Researcher: A glutamate on one of the target's helices faces the backbone of our nanobody's CDR2 loop. The target is a ketoreductase (KR) domain-containing protein from Penicillium, possibly just one domain of it.

Its sequence is: MVLSKPDDAPVQKLFDLTGKVVAITGGGRGIGLAVATAYAEAGAKIALLYRTTATTPKTTEELACKYQAQARAYQADVTKPEKISMAINTVAEDFG

The starting nanobody is: QVQLVESGGGLVQVGGSLRLSCVVSGSISDNYYLGWYRQAPGKRREMVADIFPGGYAQYAGSVKGRFTISRDNAKKTSYLQMNNVKPEDTGVYYCRLLGDGPYWGQGTQVTVSS

Here is the predicted structure of the unmutated complex.
């Protein structure tokens, strides 16, 4: 029988994404934005890929400022594999 | 149609300063943001800094504290103030609109000499 208390840090360790880059499609609104926000709180660098939601760059700025996180928005037609590949390569270049 | 023109490059001594400009012309959406990139000979192009429409700036670690990006929305111009330059800052500097597809300028050469 293990008698130690749960370590308060396990949740923080499981959600510590410092140094990681996360690319999220549809992240400018709704559930995608909520997910992006959670990753930013966990220390991740955020790439928001969007197709049509024109407010995404401004929403990304607000997220970056609020959490002091690196975040960038990338317009790409995610239904086309070549456009996704180009966007991912650009993300990799930008977050280096 | 959008065009970007960089200027202000040239020769600068180690430890010196240089200010680059990027003039954006054509139709621009309200929420574009702009990045500065550089490419040294034989190396991949890398982001140096970018700036959001509202003025929030982000920097590569190698230039943080030495370079400052700014924008003048009335003039459709971004500036990259390069201070305390190092030999590794040598390269062609490009500006690019982020968020609206890959609009690049032709670049301006910066050479850091001792």

How do they meet?

Modeller: Every structure and outcome here is computed, and none is measured. With residues numbered sequentially along each chain, not by an antibody scheme, that glutamate is E61. It hydrogen bonds to the backbone of binder G54, G55 and Y56, while binder Y33, F52 and Y56 rest against its helix. On the neighboring target strand, R72 forms a salt bridge with binder D50.

Researcher: What does the first round, Y33→R in the binder's CDR1, do?

Modeller: It is predicted to impair binding severely. The tyrosine lies against target P57 and A73, whereas the arginine variant has no reliable placement. Those small nonpolar residues probably suit a ring better than a flexible, charged chain.

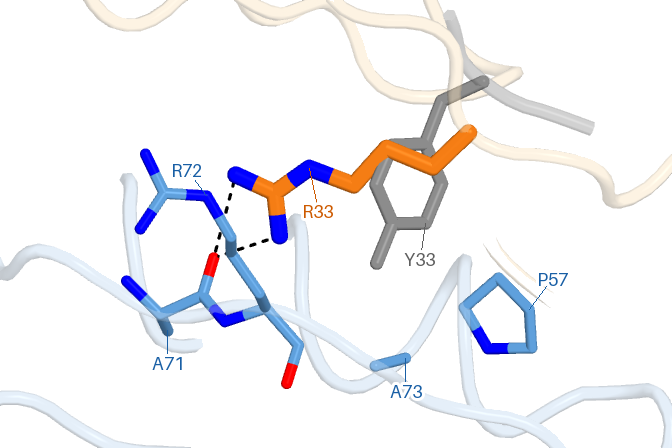
Y33→R is shown with the old side chain in gray, the new one in orange, and target P57, A71, R72 and A73 in blue. These views use one predicted model apiece and draw its polar contacts as dashes; the discussion ignores those that don't recur across predictions.

Researcher: And G99→Y, in CDR3?

Modeller: That is predicted to be neutral. The glycine's backbone hydrogen bond to target Y50 gives way to a glancing contact with target Q75. New packing elsewhere, against target P57, A64 and Q70, may compensate. The starting design remains the running best.

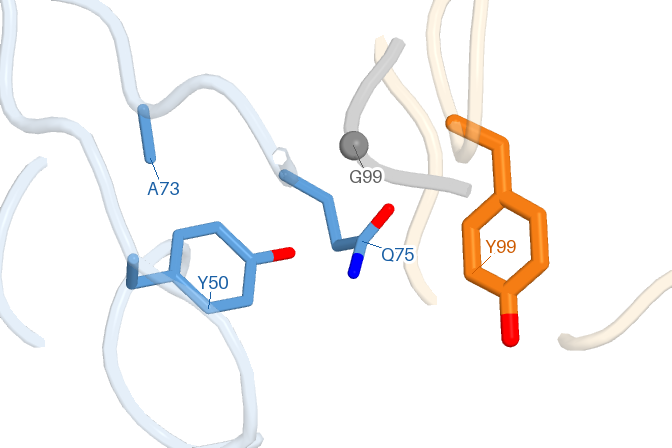
G99→Y is shown with target Y50, A73 and Q75.

Researcher: What about F52→L, in CDR2?

Modeller: This variant is expected to be a weaker binder. The phenylalanine sits against target T60 and E61, and with leucine the complex becomes uncertain. A branched side chain may fit poorly where the flat ring lies.

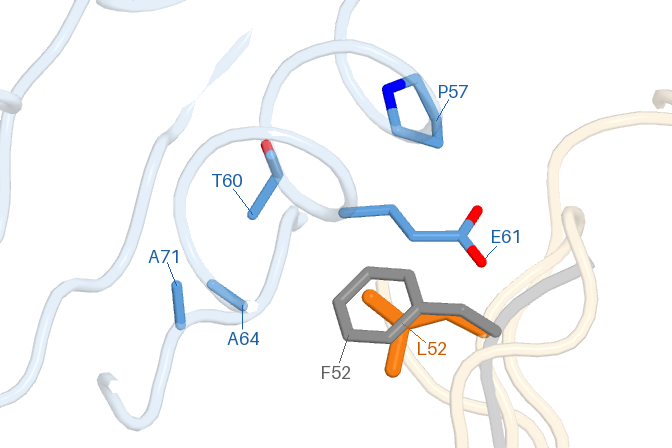
F52→L appears beside target P57, T60, E61, A64 and A71.

Researcher: How does D50→W fare?

Modeller: It is computed to be unfavorable. Tryptophan cannot reproduce the aspartate's salt bridge with target R72, and no dependable binding mode emerges. Lost charge and added bulk could both contribute.

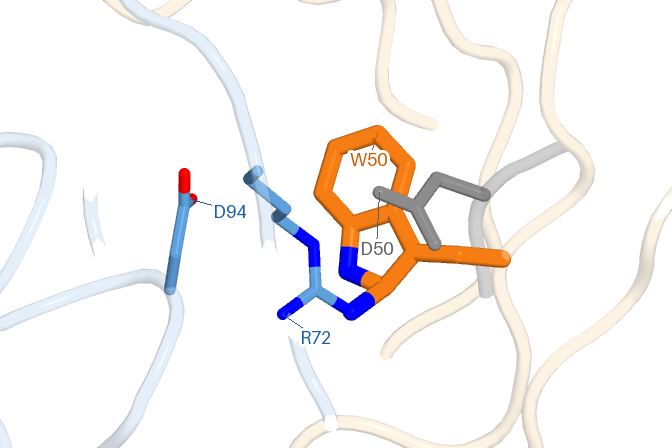
D50→W is drawn with target R72 and D94.

Researcher: What happens with F52→I?

Modeller: The replacement is predicted to be strongly deleterious. The ring that covers target T60 and E61 is gone, and the binder has no clear placement. Isoleucine branches right beside the backbone, which may be even harder to accommodate than leucine.

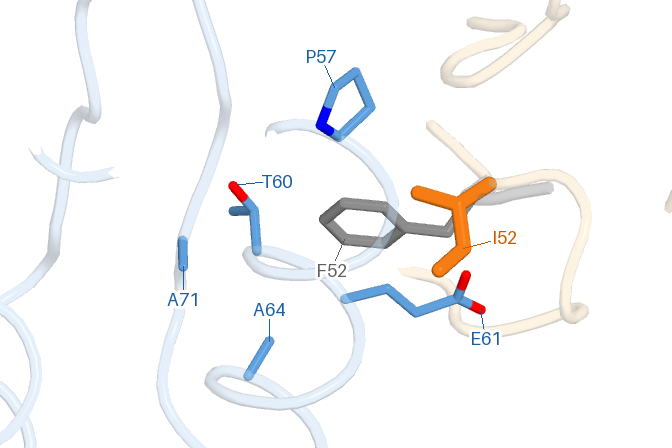
F52→I is laid onto the earlier design's pose, with target P57, T60, E61, A64 and A71.

Researcher: And Y56→W?

Modeller: That is predicted to be harmful. The tyrosine lies along target E61, A64 and C65, while the tryptophan variant cannot be positioned with confidence. The larger ring may not fit this face of the helix.

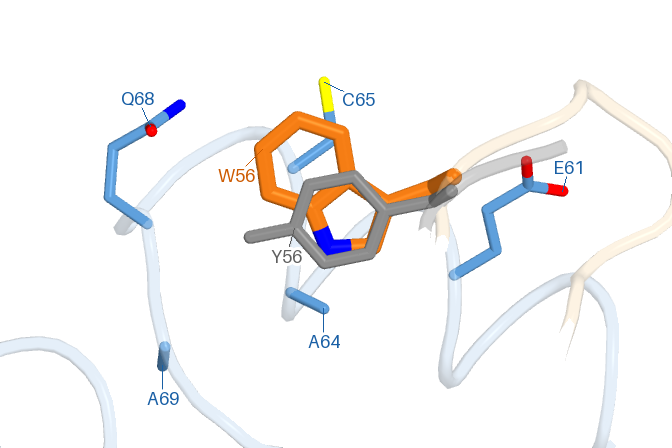
Y56→W is shown near target E61, A64, C65, Q68 and A69.

Researcher: What about P53→I together with G54→V?

Modeller: The pair is computed to be highly unfavorable. Beforehand, the proline grazes target E61 and the glycine backbone hydrogen bonds to it; afterward, the arrangement is uncertain. Adjacent branched residues might distort the turn, but neither can be blamed alone.

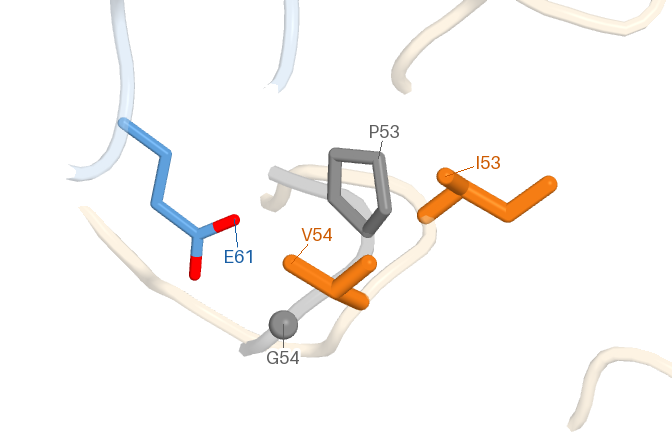
P53→I and G54→V are shown with target E61.

Researcher: And P53→L by itself?

Modeller: It is predicted to be harmless, though no improvement. Leucine skims target E61 just as proline does, and binder N31 gains contact with target P57. The turn apparently does not require proline. The running best is still the starting design.

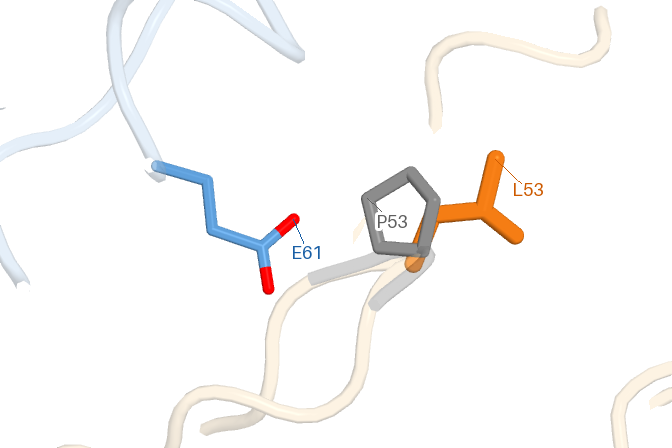
P53→L appears beside target E61.

Researcher: What does Q58→I do?

Modeller: It is predicted to impair binding. The glutamine hydrogen bonds to the backbone of target A71, and the variant finds no convincing position. Isoleucine's side chain cannot make that bond, which is a plausible cause.

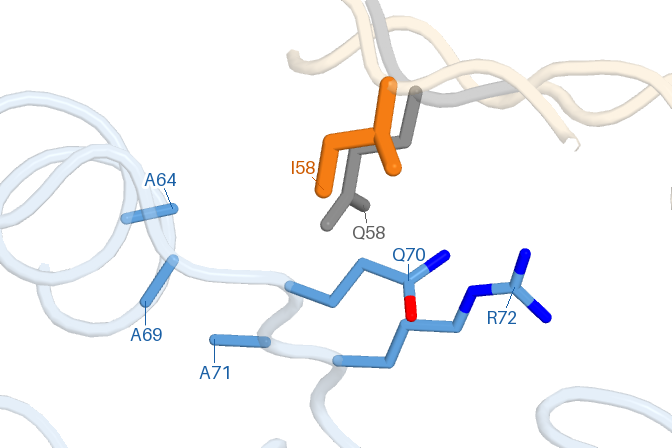
Q58→I is drawn with target A64, A69, Q70, A71 and R72.

Researcher: How about a round combining D50→Y and D100→T?

Modeller: Together they are predicted to be deleterious. Binder D50 pairs with target R72, while binder D100 only brushes target Q75; with both replaced, the complex is poorly defined. The missing salt bridge is a suspect, but this round cannot separate the replacements.

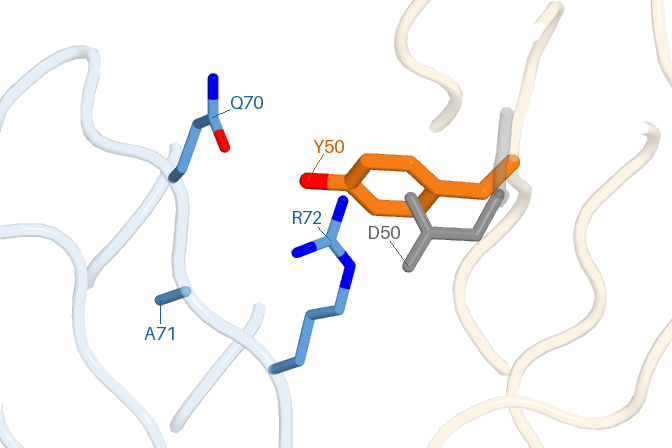
D50→Y is shown with target Q70, A71 and R72.

Researcher: What comes of F52→G?

Modeller: It is predicted to improve binding greatly, and becomes the running best. Glycine gives up the ring's packing on target T60 and E61, keeping only a faint touch on E61, and the binder shifts. Binder Y33 now meets target T60 and hydrogen bonds to the E61 backbone, while binder P53 settles against target P57. Removing the side chain altogether may allow a fit that leucine and isoleucine still obstruct.

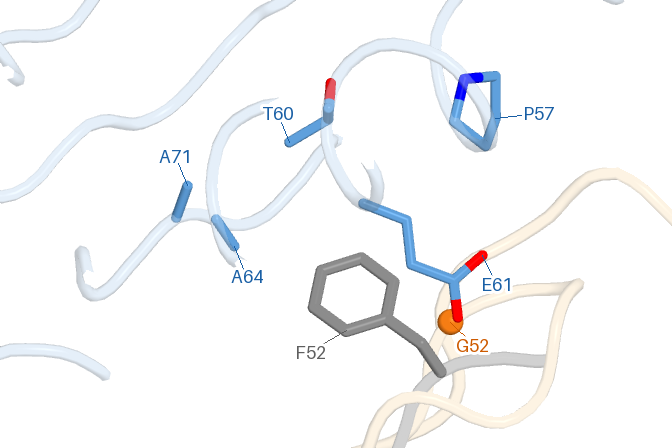
F52→G is shown with target P57, T60, E61, A64 and A71.

Researcher: On that background, what do Y33→F and G54→T do?

Modeller: They are predicted to be beneficial, and both carry forward. Phenylalanine loses the hydroxyl's bond to the target E61 backbone, but packs against E61 as well as P57, T60, R72 and A73. Threonine keeps the glycine's backbone bond to target E61, adds a side-chain hydrogen bond to it, and lies against K58 and E61. Binder Q58 loses contact with target Q70. Fuller coverage of the helix may explain the gain, though neither replacement is tested alone.

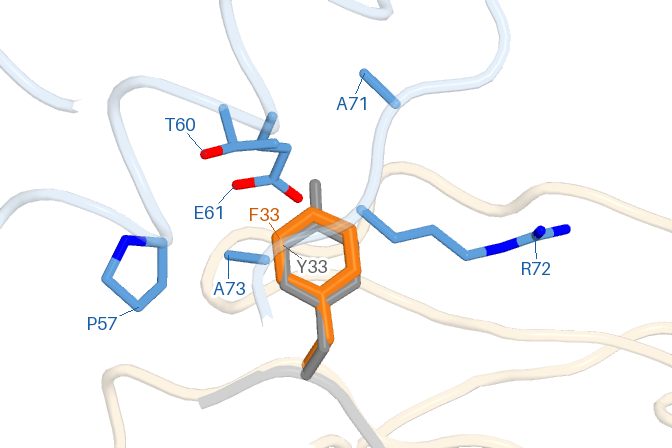
Y33→F appears with target P57, T60, E61, A71, R72 and A73.

Researcher: And G101→D, in CDR3?

Modeller: This variant is expected to be a stronger binder and takes over as the running best. Neither glycine nor aspartate touches the target steadily, but binder R96 gains a salt bridge with target E93. The effect may be indirect, through the loop's shape; the contacts do not settle it.

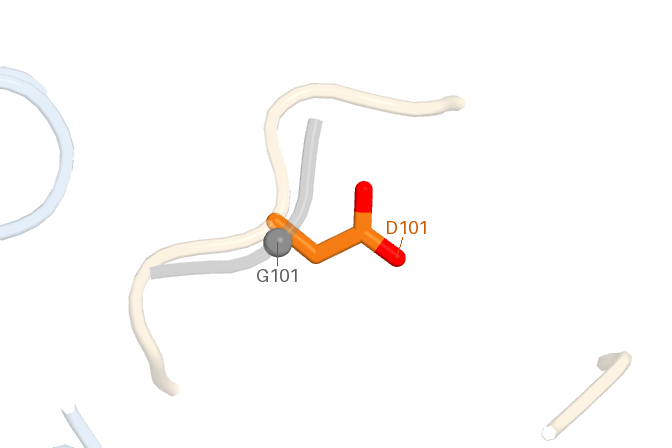
G101→D is shown with no target residue close enough to draw.

Researcher: What does D50→Y do alone in this design?

Modeller: It is predicted to be very harmful. Tyrosine still touches target R72 but cannot pair with its charge. Binder Q58 loses its bond to target A71, binder R96 its bridge to target E93, and binder N31 trades target Y50 for A54 and P57. Packing on the arginine seems a poor substitute for the salt bridge.

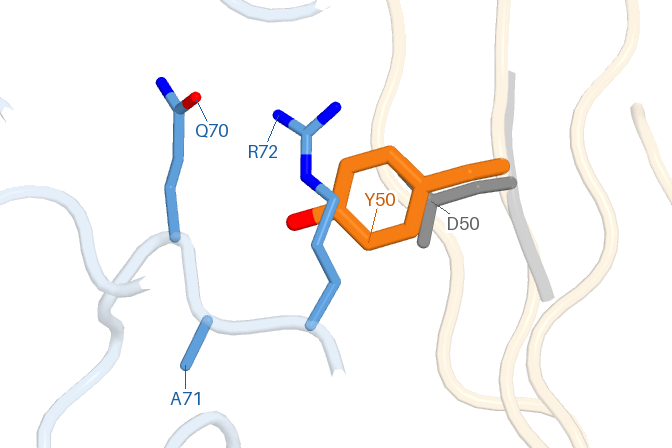
D50→Y is drawn beside target Q70, A71 and R72.

Researcher: What about G52→H?

Modeller: That is computed to be strongly unfavorable. Glycine hardly reaches target E61, and with histidine there is no trustworthy placement. A side chain here probably blocks the shifted fit against the helix.

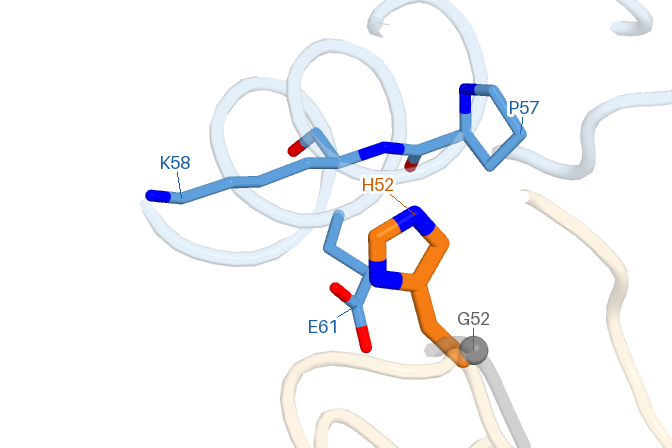
G52→H is laid onto the earlier design's pose, with target P57, K58 and E61.

Researcher: And D50→F with R96→W?

Modeller: The result is expected to be a much weaker binder. The original residues form salt bridges with target R72 and E93, respectively. Neither aromatic can do so, and the binding mode becomes uncertain. Each replacement's share of the loss is unknown.

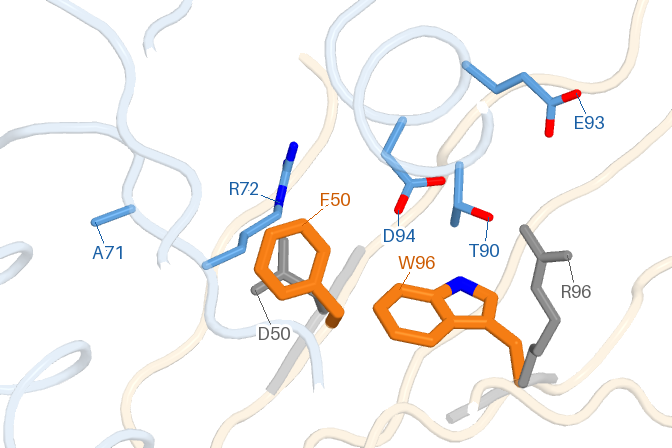
D50→F and R96→W are laid onto the earlier design's pose, with target A71, R72, T90, E93 and D94.

Researcher: How does D50→R turn out?

Modeller: It is predicted to impair binding sharply. The new arginine still contacts target R72, but puts like charges together where the salt bridge was. Binder M47 also loses target R72, and the links from binder N31 to target Y50 and binder R96 to target E93 disappear. Repulsion likely compounds the loss of the small, acidic partner.

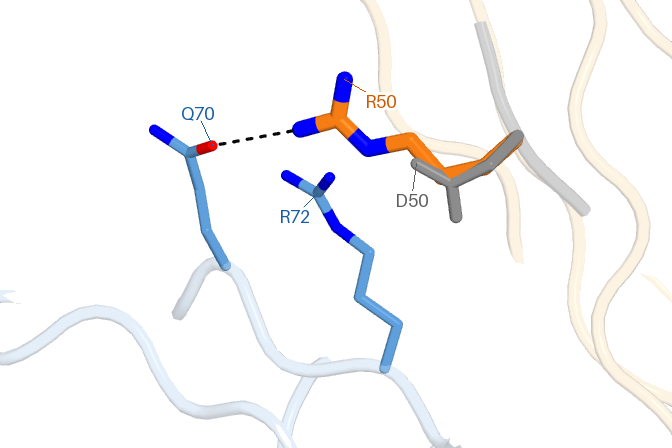
D50→R is shown with target Q70 and R72.

Researcher: What does Y56→F do?

Modeller: It is predicted to be neutral, so the running best keeps tyrosine. Phenylalanine preserves the backbone bond to target E61 and the packing along E61, A64 and C65, suggesting that the hydroxyl is dispensable. The bridge from binder R96 to target E93 disappears without an evident cost, which cautions against crediting it for the gain from G101→D.

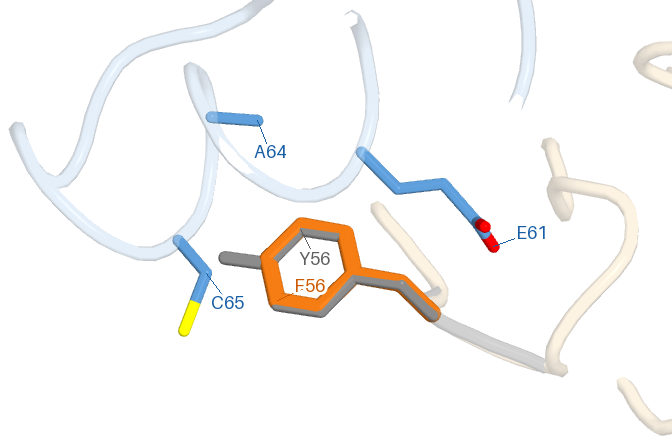
Y56→F appears beside target E61, A64 and C65.

Researcher: Which design is best overall?

Modeller: The one carrying Y33→F, F52→G, G54→T and G101→D. It is expected to be a much stronger binder than the start, and its interface is modelled with confidence.

Its sequence is: QVQLVESGGGLVQVGGSLRLSCVVSGSISDNYFLGWYRQAPGKRREMVADIGPTGYAQYAGSVKGRFTISRDNAKKTSYLQMNNVKPEDTGVYYCRLLGDDPYWGQGTQVTVSS

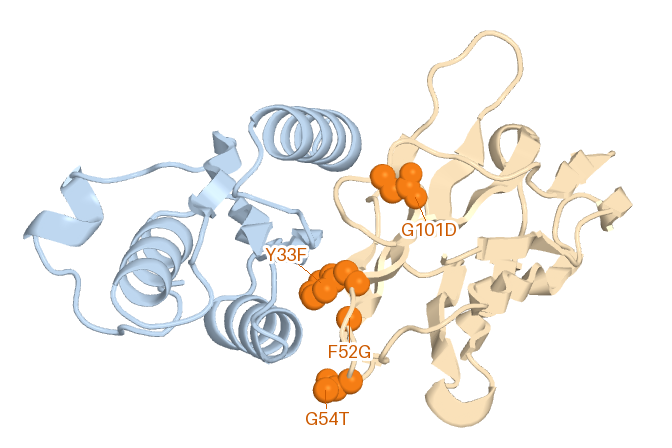
The whole final complex shows the target in pale blue and the binder in pale orange, with side chains that differ from the start as orange spheres.

Researcher: So what does this target want from a binder?

Modeller: The predictions favor a close fit to the helix around target E61. On the binder, that means glycine at 52, a phenylalanine or tyrosine ring at 33 and 56, and a CDR2 backbone that hydrogen bonds to the glutamate. Threonine at 54 is favored in combination with F33. Along the target strand, they favor aspartate at binder 50 to pair with R72, and glutamine at binder 58 to bond with the A71 backbone.

Binder Y37 and M47 also cover target D94, and binder L98 and D100 pair backbones with target Q75, though no round isolates their value. Aspartate is favored at binder 101 despite making no steady contact.

The predictions argue against aromatic or positive residues at binder 50, any of the tested side chains at 52, arginine at 33, tryptophan at 56, isoleucine at 58, and isoleucine and valine together at 53 and 54. Above all, they favor keeping the charge pair with target R72 and leaving room for the binder to settle against the helix.